The target is a DUF4304 domain-containing protein from Bacteroidota: MGIFDFLKNNSKLTDEKSGKQTLPNKDEMKSHLDSIQREIYHFLKPLGFKKKGRTFNRQTEDGIYQVINIQSGRYEFGDKYVIPGFRENYYGKFTINLGVMVKEIYELESHNKPKDIYQDYDCQIRERLTHLTIKQDHWWTISDDNNKTAKEVIDGLSSHGLDWLDNFENRDKICRNLGDLEGGSPRAKLDVALIELHRDRAKAEKLFQDYYDNIEIKNGHKEYVKGLSDRLGVKLNDRN

The starting nanobody, numbered sequentially along its chain: EVQLVESGGGLVQAGGSLRLSCVASGISGNSNIDAWYRQPPGNERDWVATIRKGRINYADSVKGRFTVSRDNAKNTLYLQMNSLEPEDTATYYCWDIRRRIWGQGTLVTVSS

Backbone model:
Amino acid sequence: MGIFDFLKNNSKLTDEKSGKQTLPNKDEMKSHLDSIQREIYHFLKPLGFKKKGRTFNRQTEDGIYQVINIQSGRYEFGDKYVIPGFRENYYGKFTINLGVMVKEIYELESHNKPKDIYQDYDCQIRERLTHLTIKQDHWWTISDDNNKTAKEVIDGLSSHGLDWLDNFENRDKICRNLGDLEGGSPRAKLDVALIELHRDRAKAEKLFQDYYDNIEIKNGHKEYVKGLSDRLGVKLNDRN
Amino acid sequence: EVQLVESGGGLVQAGGSLRLSCVASGISGNSNIDAWYRQPPGNERDWVATIRKGRINYADSVKGRFTVSRDNAKNTLYLQMNSLEPEDTATYYCWDIRRRIWGQGTLVTVSS
């Protein structure tokens, strides 16, 4: 018998007495999300994913990690950070992020150290599961219908998410598919150049130069890329 | 429209071996059968082994004893089961992860 049981009982009494019933309390939401995550993990574990917190990783090549993350609307983003019509309060909801971490790009930042589990924000190639399935952002409500919610997530992963991740399972596929990715990271060509640097240097230098030549916004990014090129021993021409 | 059919089950003595097969039938573009599961009598289905995109994973209870393989030309998934133990007694199912479909199952009974 622990504090968890006490909090559950207080939440029920509060809802019944106040007439408020729209959101579970914090412990109930955690319990619901834990249940949903457990079902998702049962689906992912056979595919080689390991779990820590709300994040699943698997390594598909040396230095390549695939990431699936359950992102919940956190309490720290409560009502005071809501921007109506632009940024909504996602408390009591969650969504699914997909990512691919590439070691040689991740480690370009000196503060980035090896982790036991990589998060979605550590990844260079990122997508929202629902952008793949329904072509829009979507957040599931954390409710007592955990089985239906988990099934919807697993359906999306099995029909779209895993195929998307498979396109980035090794450096050959990443370089082929990321370079052609419509609507991807503005930096996709730079990422391909960085991956190719130790695999096909002539190709990497050409991609680096092409990316550099097409930087039109003068906001310091061109200077950053030039500095990076100097650090990596890639000579860039300033013909403009 | 795609059906998965397991075969190769039967009665075997402890320490023995069996090879299970799973074949996809029906009209399908790329039906990749990915995994084996098993359901011991009176229990839920447990994952056994997966082979997908060249990656192979095993449940801890079968590592070193079971081998999953796939013949893409025959669209057939195999499970070689060696050093069988009575606790391996179960109905074995193959599974297509993308389509989320199960086979009909094949019974394996391991006697002491």

Nothing here is measured in a laboratory: every structure and outcome is a computed prediction.

Following R52→N and N57→R in CDR2, the modelled complex shows impaired binding relative to the starting design, which remains the template. Binder R52 forms salt bridges with D163 and D166 on a target helix, whereas N52 only rests against target L47. Binder position 57 goes from grazing the target to leaning on its loop residue G48, probably poor compensation for two ion pairs.

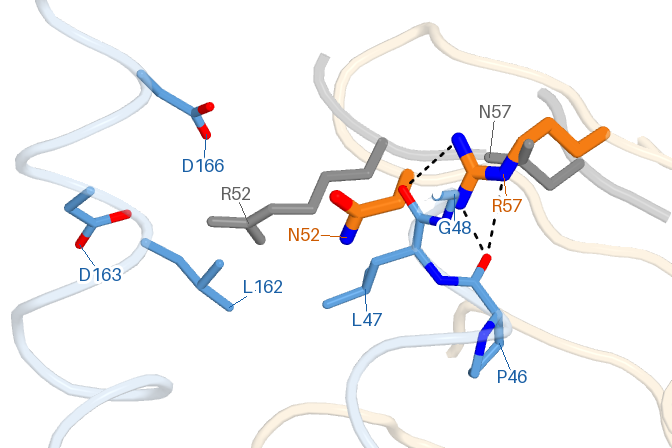
R52→N and N57→R near target L47, G48, D163 and D166, with old side chains gray, new ones orange and target residues blue. Each close-up shows one of several predicted models, with close polar atoms joined by dashes; some don't hold up in repeat predictions, and the text doesn't count them.

In silico, the T50→S, N57→S, R98→Y, R100→I mutant's affinity falls far below the template's, and no reliable pose emerges. In the template, T50 hydrogen-bonds to the backbone of target P46, while CDR3 residues R98 and R100 pair with target D163 and D155. Serine keeps a hydroxyl but lacks threonine's methyl, and both charges disappear. These effects cannot be separated.

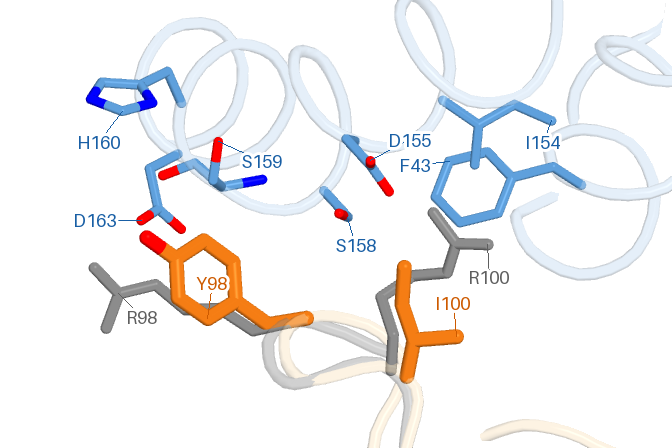
R100→I and R98→Y, overlaid on the template's pose, near target D155, S158 and D163.

For R55→I with R98→G, the predicted outcome is a large loss of affinity, with no dependable pose. Binder R55, in CDR2, lies against target T60 and pairs with D166 and E169, despite the like charge of target R58 nearby. Isoleucine cannot engage those carboxylates, a plausible cost, although glycine also removes the binder's side chain at 98.

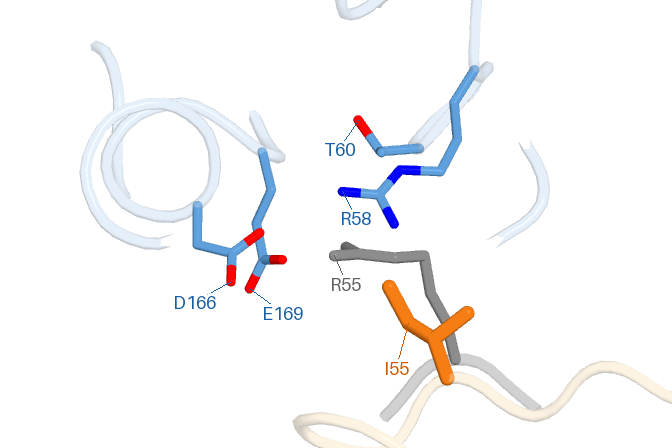
R55→I near target R58, T60, D166 and E169.

The computed verdict on R98→D with R100→P is greatly reduced binding, and the binder's placement is uncertain. Both arginines' salt bridges are forfeited. Aspartate may be repelled by target D163, and proline may distort CDR3.

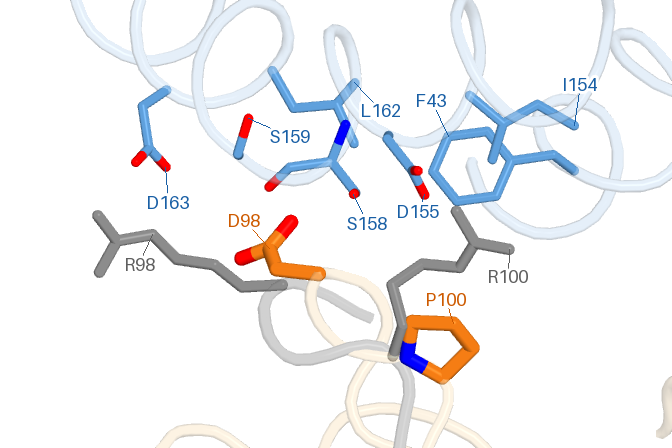
R100→P and R98→D, overlaid on the template's pose, near target I154, D155 and D163.

Following R52→E, K53→D, R55→K and I97→V, the binder is expected to hold the target far less tightly, and no convincing complex forms. Template residues R52 and K53 both pair with target D166, so making them acidic probably turns attraction into repulsion. The milder edits shorten the cation at 55 and trim CDR3's hydrophobic contact with target F43 and L47.

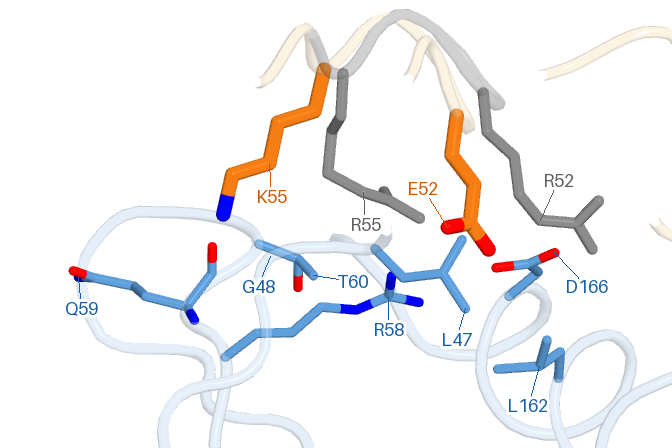
R52→E and R55→K, overlaid on the template's pose, near target R58, T60 and D166.

If R52→Y and N57→S are made, the binder is predicted to bind much worse, without a trustworthy pose. Tyrosine offers bulk and a hydroxyl but no charge for target D163 and D166. Since binder N57 makes only glancing contact, the lost arginine is the likelier cause.

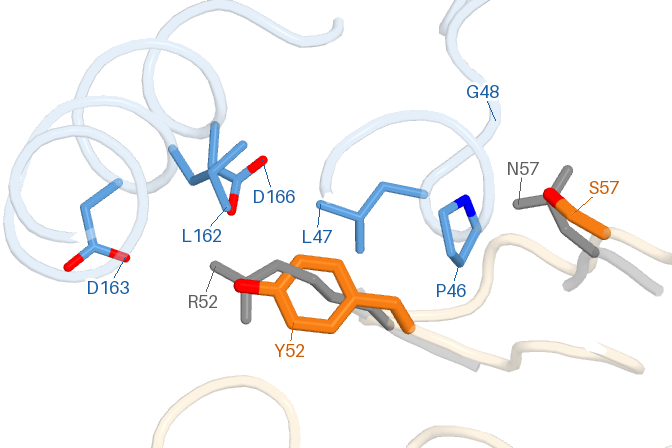
R52→Y and N57→S near target P46, L47, D163 and D166.

Following K53→Y, R55→W, I97→H and R98→Q, the modelled complex shows severely impaired binding and no settled geometry. Three binder cations that face target D163, D166 and E169 become neutral, and polar histidine replaces the isoleucine against target F43 and L47. Either kind of mismatch could contribute.

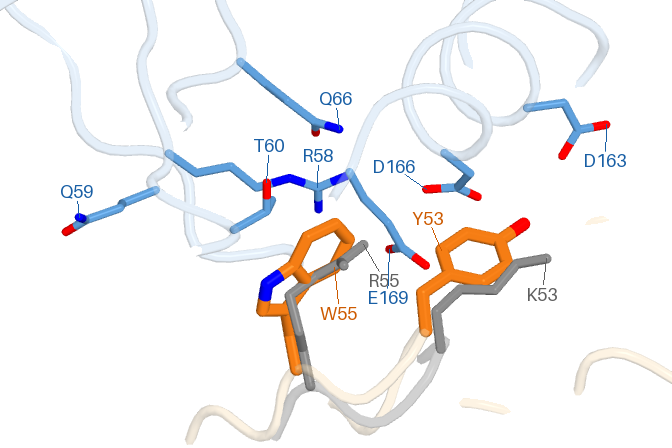
K53→Y and R55→W, overlaid on the template's pose, near target T60, D163, D166 and E169.

In silico, the T50→N, R52→T, R55→N, I97→L mutant's affinity drops steeply, and its pose is unreliable. Leucine preserves the hydrophobic character of binder position 97. The CDR2 edits are more drastic, removing two salt-bridging arginines and altering the hydrogen-bond partner of target P46, so suspicion falls mainly on them.

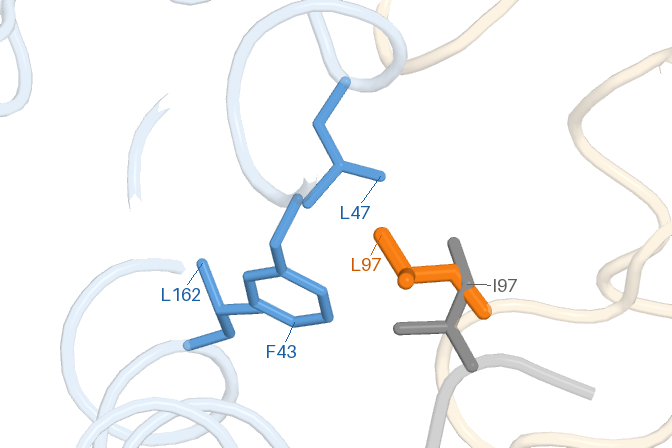
I97→L near target F43, L47 and L162.

For N32→S with R100→Q, the predicted outcome is a gain of affinity, and this mutant becomes the template. Binder position 32, in CDR1, makes no lasting target contact before or after. R100 lies along target I154 and S158 and pairs with D155, whereas Q100 simply hydrogen-bonds to D155. A charge is evidently unnecessary here, though the contacts do not explain the gain.

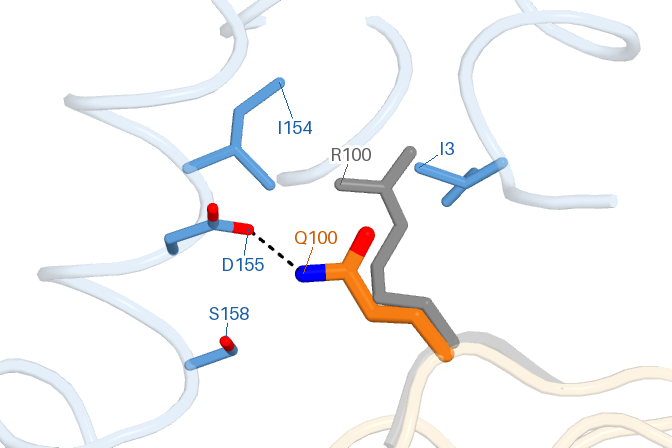
R100→Q, with the old binder overlaid on the new pose, near target I154, D155 and S158.

The computed verdict on R98→V with Q100→P is reduced binding, so the template stays. V98 merely brushes target S158 instead of pairing with D163, and P100 gives up the hydrogen bond to target D155. The pose shifts, and binder R52 loses its contacts with target L162 and D163. A branched residue and a proline may reshape CDR3 enough to disturb CDR2's seating.

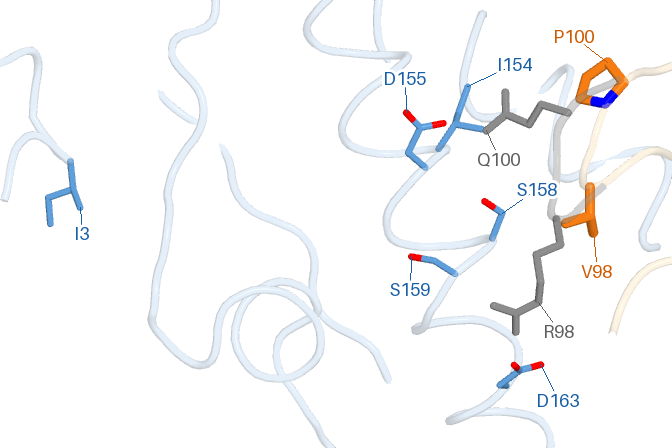
Q100→P and R98→V near target D155, S158 and D163.

Following I33→A, D34→M, I97→L and R98→A, the binder is expected to hold the target more tightly, and all four edits enter the template. Neither CDR1 position contacts the target steadily. L97 adds target P46 to the F43 and L47 that isoleucine covers, while A98 trades the D163 salt bridge for light contact. In the shifted pose, binder R52 reaches target L47 and clears R58. Better hydrophobic fit may be responsible, but no edit is isolated.

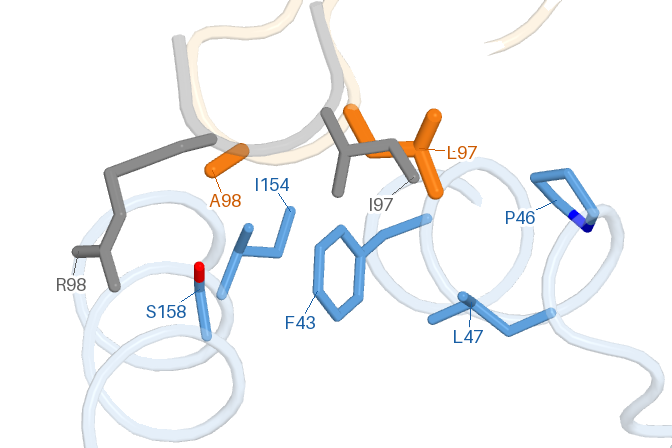
I97→L and R98→A, with the old binder overlaid on the new pose, near target F43, P46 and L47.

If A98→Y and Q100→M are made, the binder is predicted to bind about equally well, and the template is kept. Y98 settles against target F43 and S158, but binder L97 loses F43, suggesting that one contact replaces another. M100 abandons glutamine's already faint contacts. Elsewhere, binder K53 pairs with target D166, while R52 again approaches target R58.

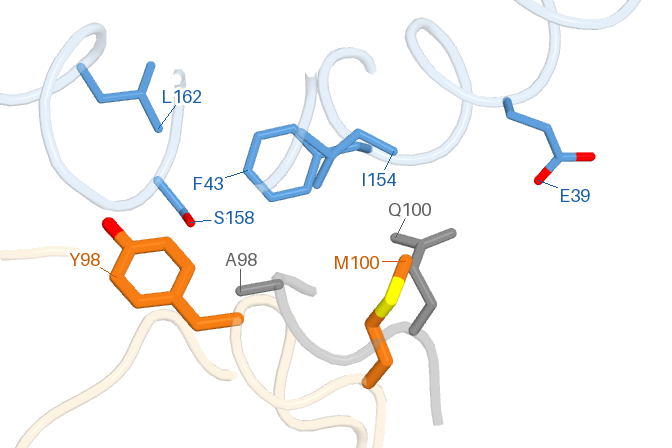
A98→Y and Q100→M near target F43, I154 and S158.

Following G29→I and A33→I, the modelled complex shows improved binding, making this mutant the template. I29 stays clear of the target, but the restored I33 now meets target F43, which neither alanine nor the starting isoleucine does steadily. Binder K53 also gains a salt bridge with target D166. Extra cover for the aromatic ring plausibly helps, though an indirect effect of I29 remains possible.

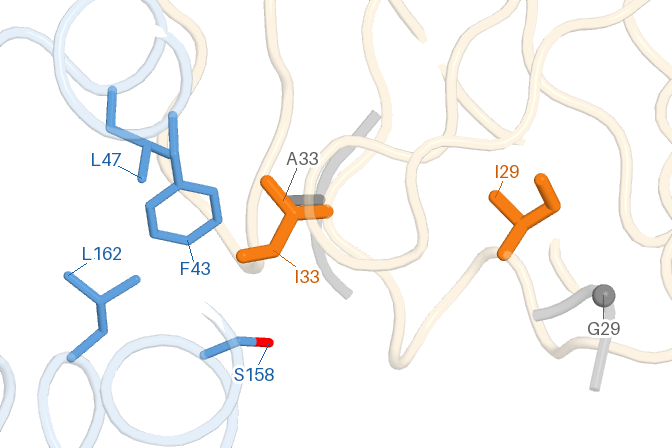
A33→I and G29→I near target F43, L47 and L162.

In silico, the S28→L, I56→L mutant's affinity is on par with the template's, and neither edit is kept. These CDR1 and CDR2 positions have no persistent target contact in either form. Binder N57 moves against target L47, without evident benefit.

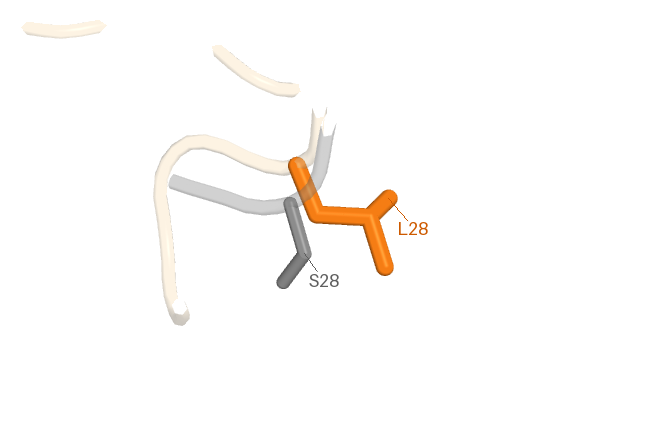
S28→L, with no target residue close enough to be drawn.

For R52→L, N57→V, L97→F and Q100→L, the predicted outcome is a large loss of affinity, with no credible pose. In the template, R52 both lies against target L47 and L162 and pairs with D163 and D166, and leucine could supply only the nonpolar part. F97 may also crowd the target's F43, P46 and L47.

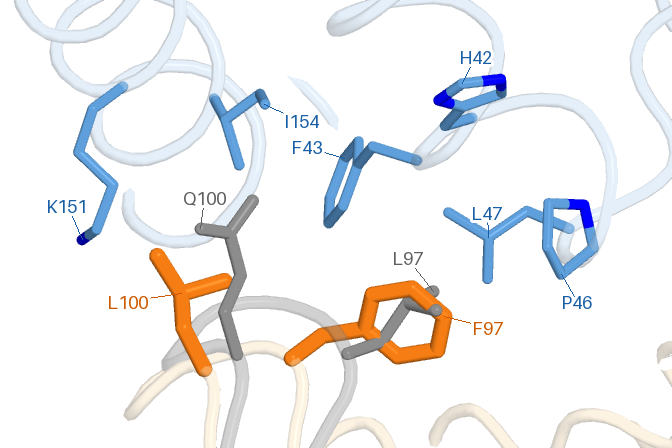
L97→F and Q100→L, overlaid on the template's pose, near target F43, P46, L47 and I154.

The computed verdict on R52→L with N57→W is sharply reduced binding, again without a reliable pose. CDR3 is untouched, so the CDR2 edits suffice. The lost salt bridges to target D163 and D166 are a likely cause, although tryptophan may also be too bulky beside target P46, L47 and G48.

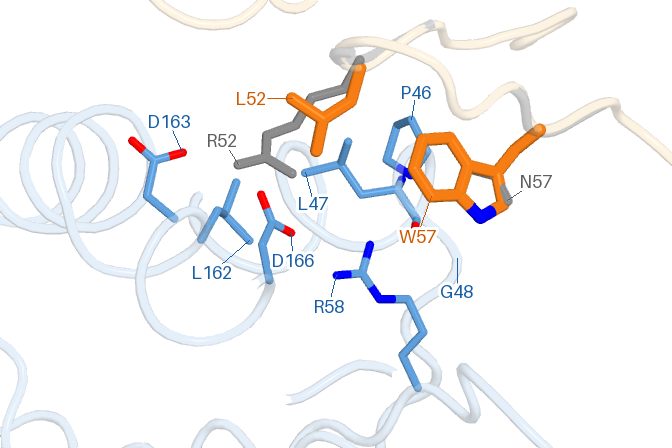
R52→L and N57→W, overlaid on the template's pose, near target P46, L47, G48, D163 and D166.

Following T50→Q, N57→K, A98→P and Q100→H, the binder is expected to hold the target far less tightly, and its position is unresolved. Glutamine may be too long to reproduce T50's hydrogen bond to target P46, and proline may constrain the backbone next to binder L97. The other two edits replace residues with only marginal contacts.

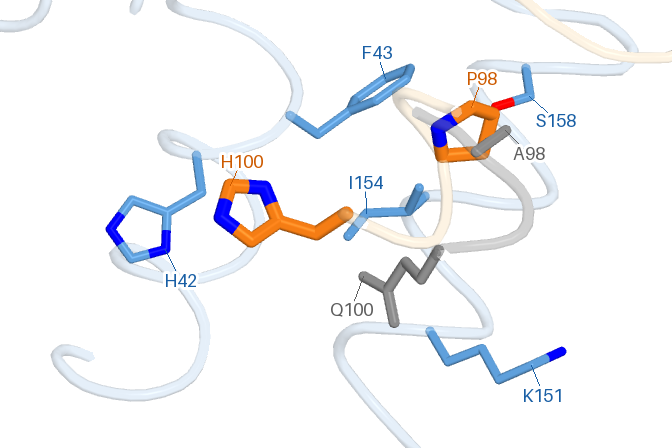
A98→P and Q100→H near target F43, K151, I154 and S158.

The best design carries G29→I, N32→S, D34→M, I97→L, R98→A and R100→Q. It has a confidently modelled interface and is predicted to bind far better than the start: EVQLVESGGGLVQAGGSLRLSCVASGISINSSIMAWYRQPPGNERDWVATIRKGRINYADSVKGRFTVSRDNAKNTLYLQMNSLEPEDTATYYCWDLARQIWGQGTLVTVSS

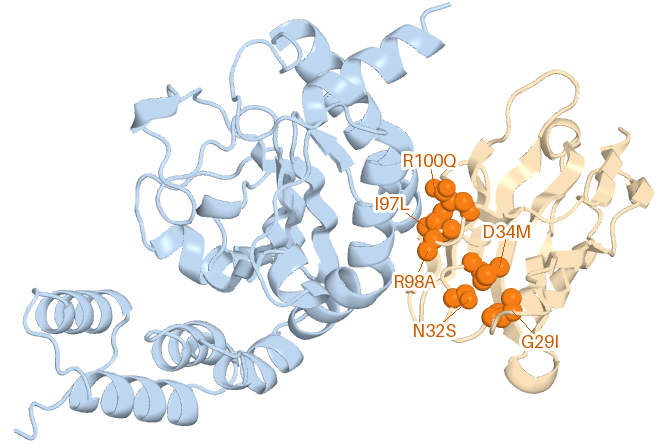
The final complex, with the target pale blue, the binder pale orange and side chains that differ from the start as orange spheres.

The predictions favor a binder that covers the target's hydrophobic F43, P46 and L47 while presenting positive charge to its acidic D163, D166 and E169. On the hydrophobic side, binder L97 touches all three residues, I33 adds cover for F43, and framework W47 and CDR2 T50 rest on P46, with T50 also hydrogen-bonding to its backbone. On the acidic side, binder R52 and K53 pair with D163 and D166, and R55 with E169. Arginine seems especially suited to 52, where its long chain also meets target L47 and L162.

Every mutant that replaces binder T50, R52, K53 or R55 fares worse, although each carries other edits too. The CDR3 arginines, by contrast, are dispensable: alanine or tyrosine is accommodated at 98, and glutamine or methionine at 100. The predictions argue against neutral or acidic replacements for the CDR2 cations and, more tentatively, against proline at 98 or 100 and against histidine or phenylalanine in place of the aliphatic side chain at 97.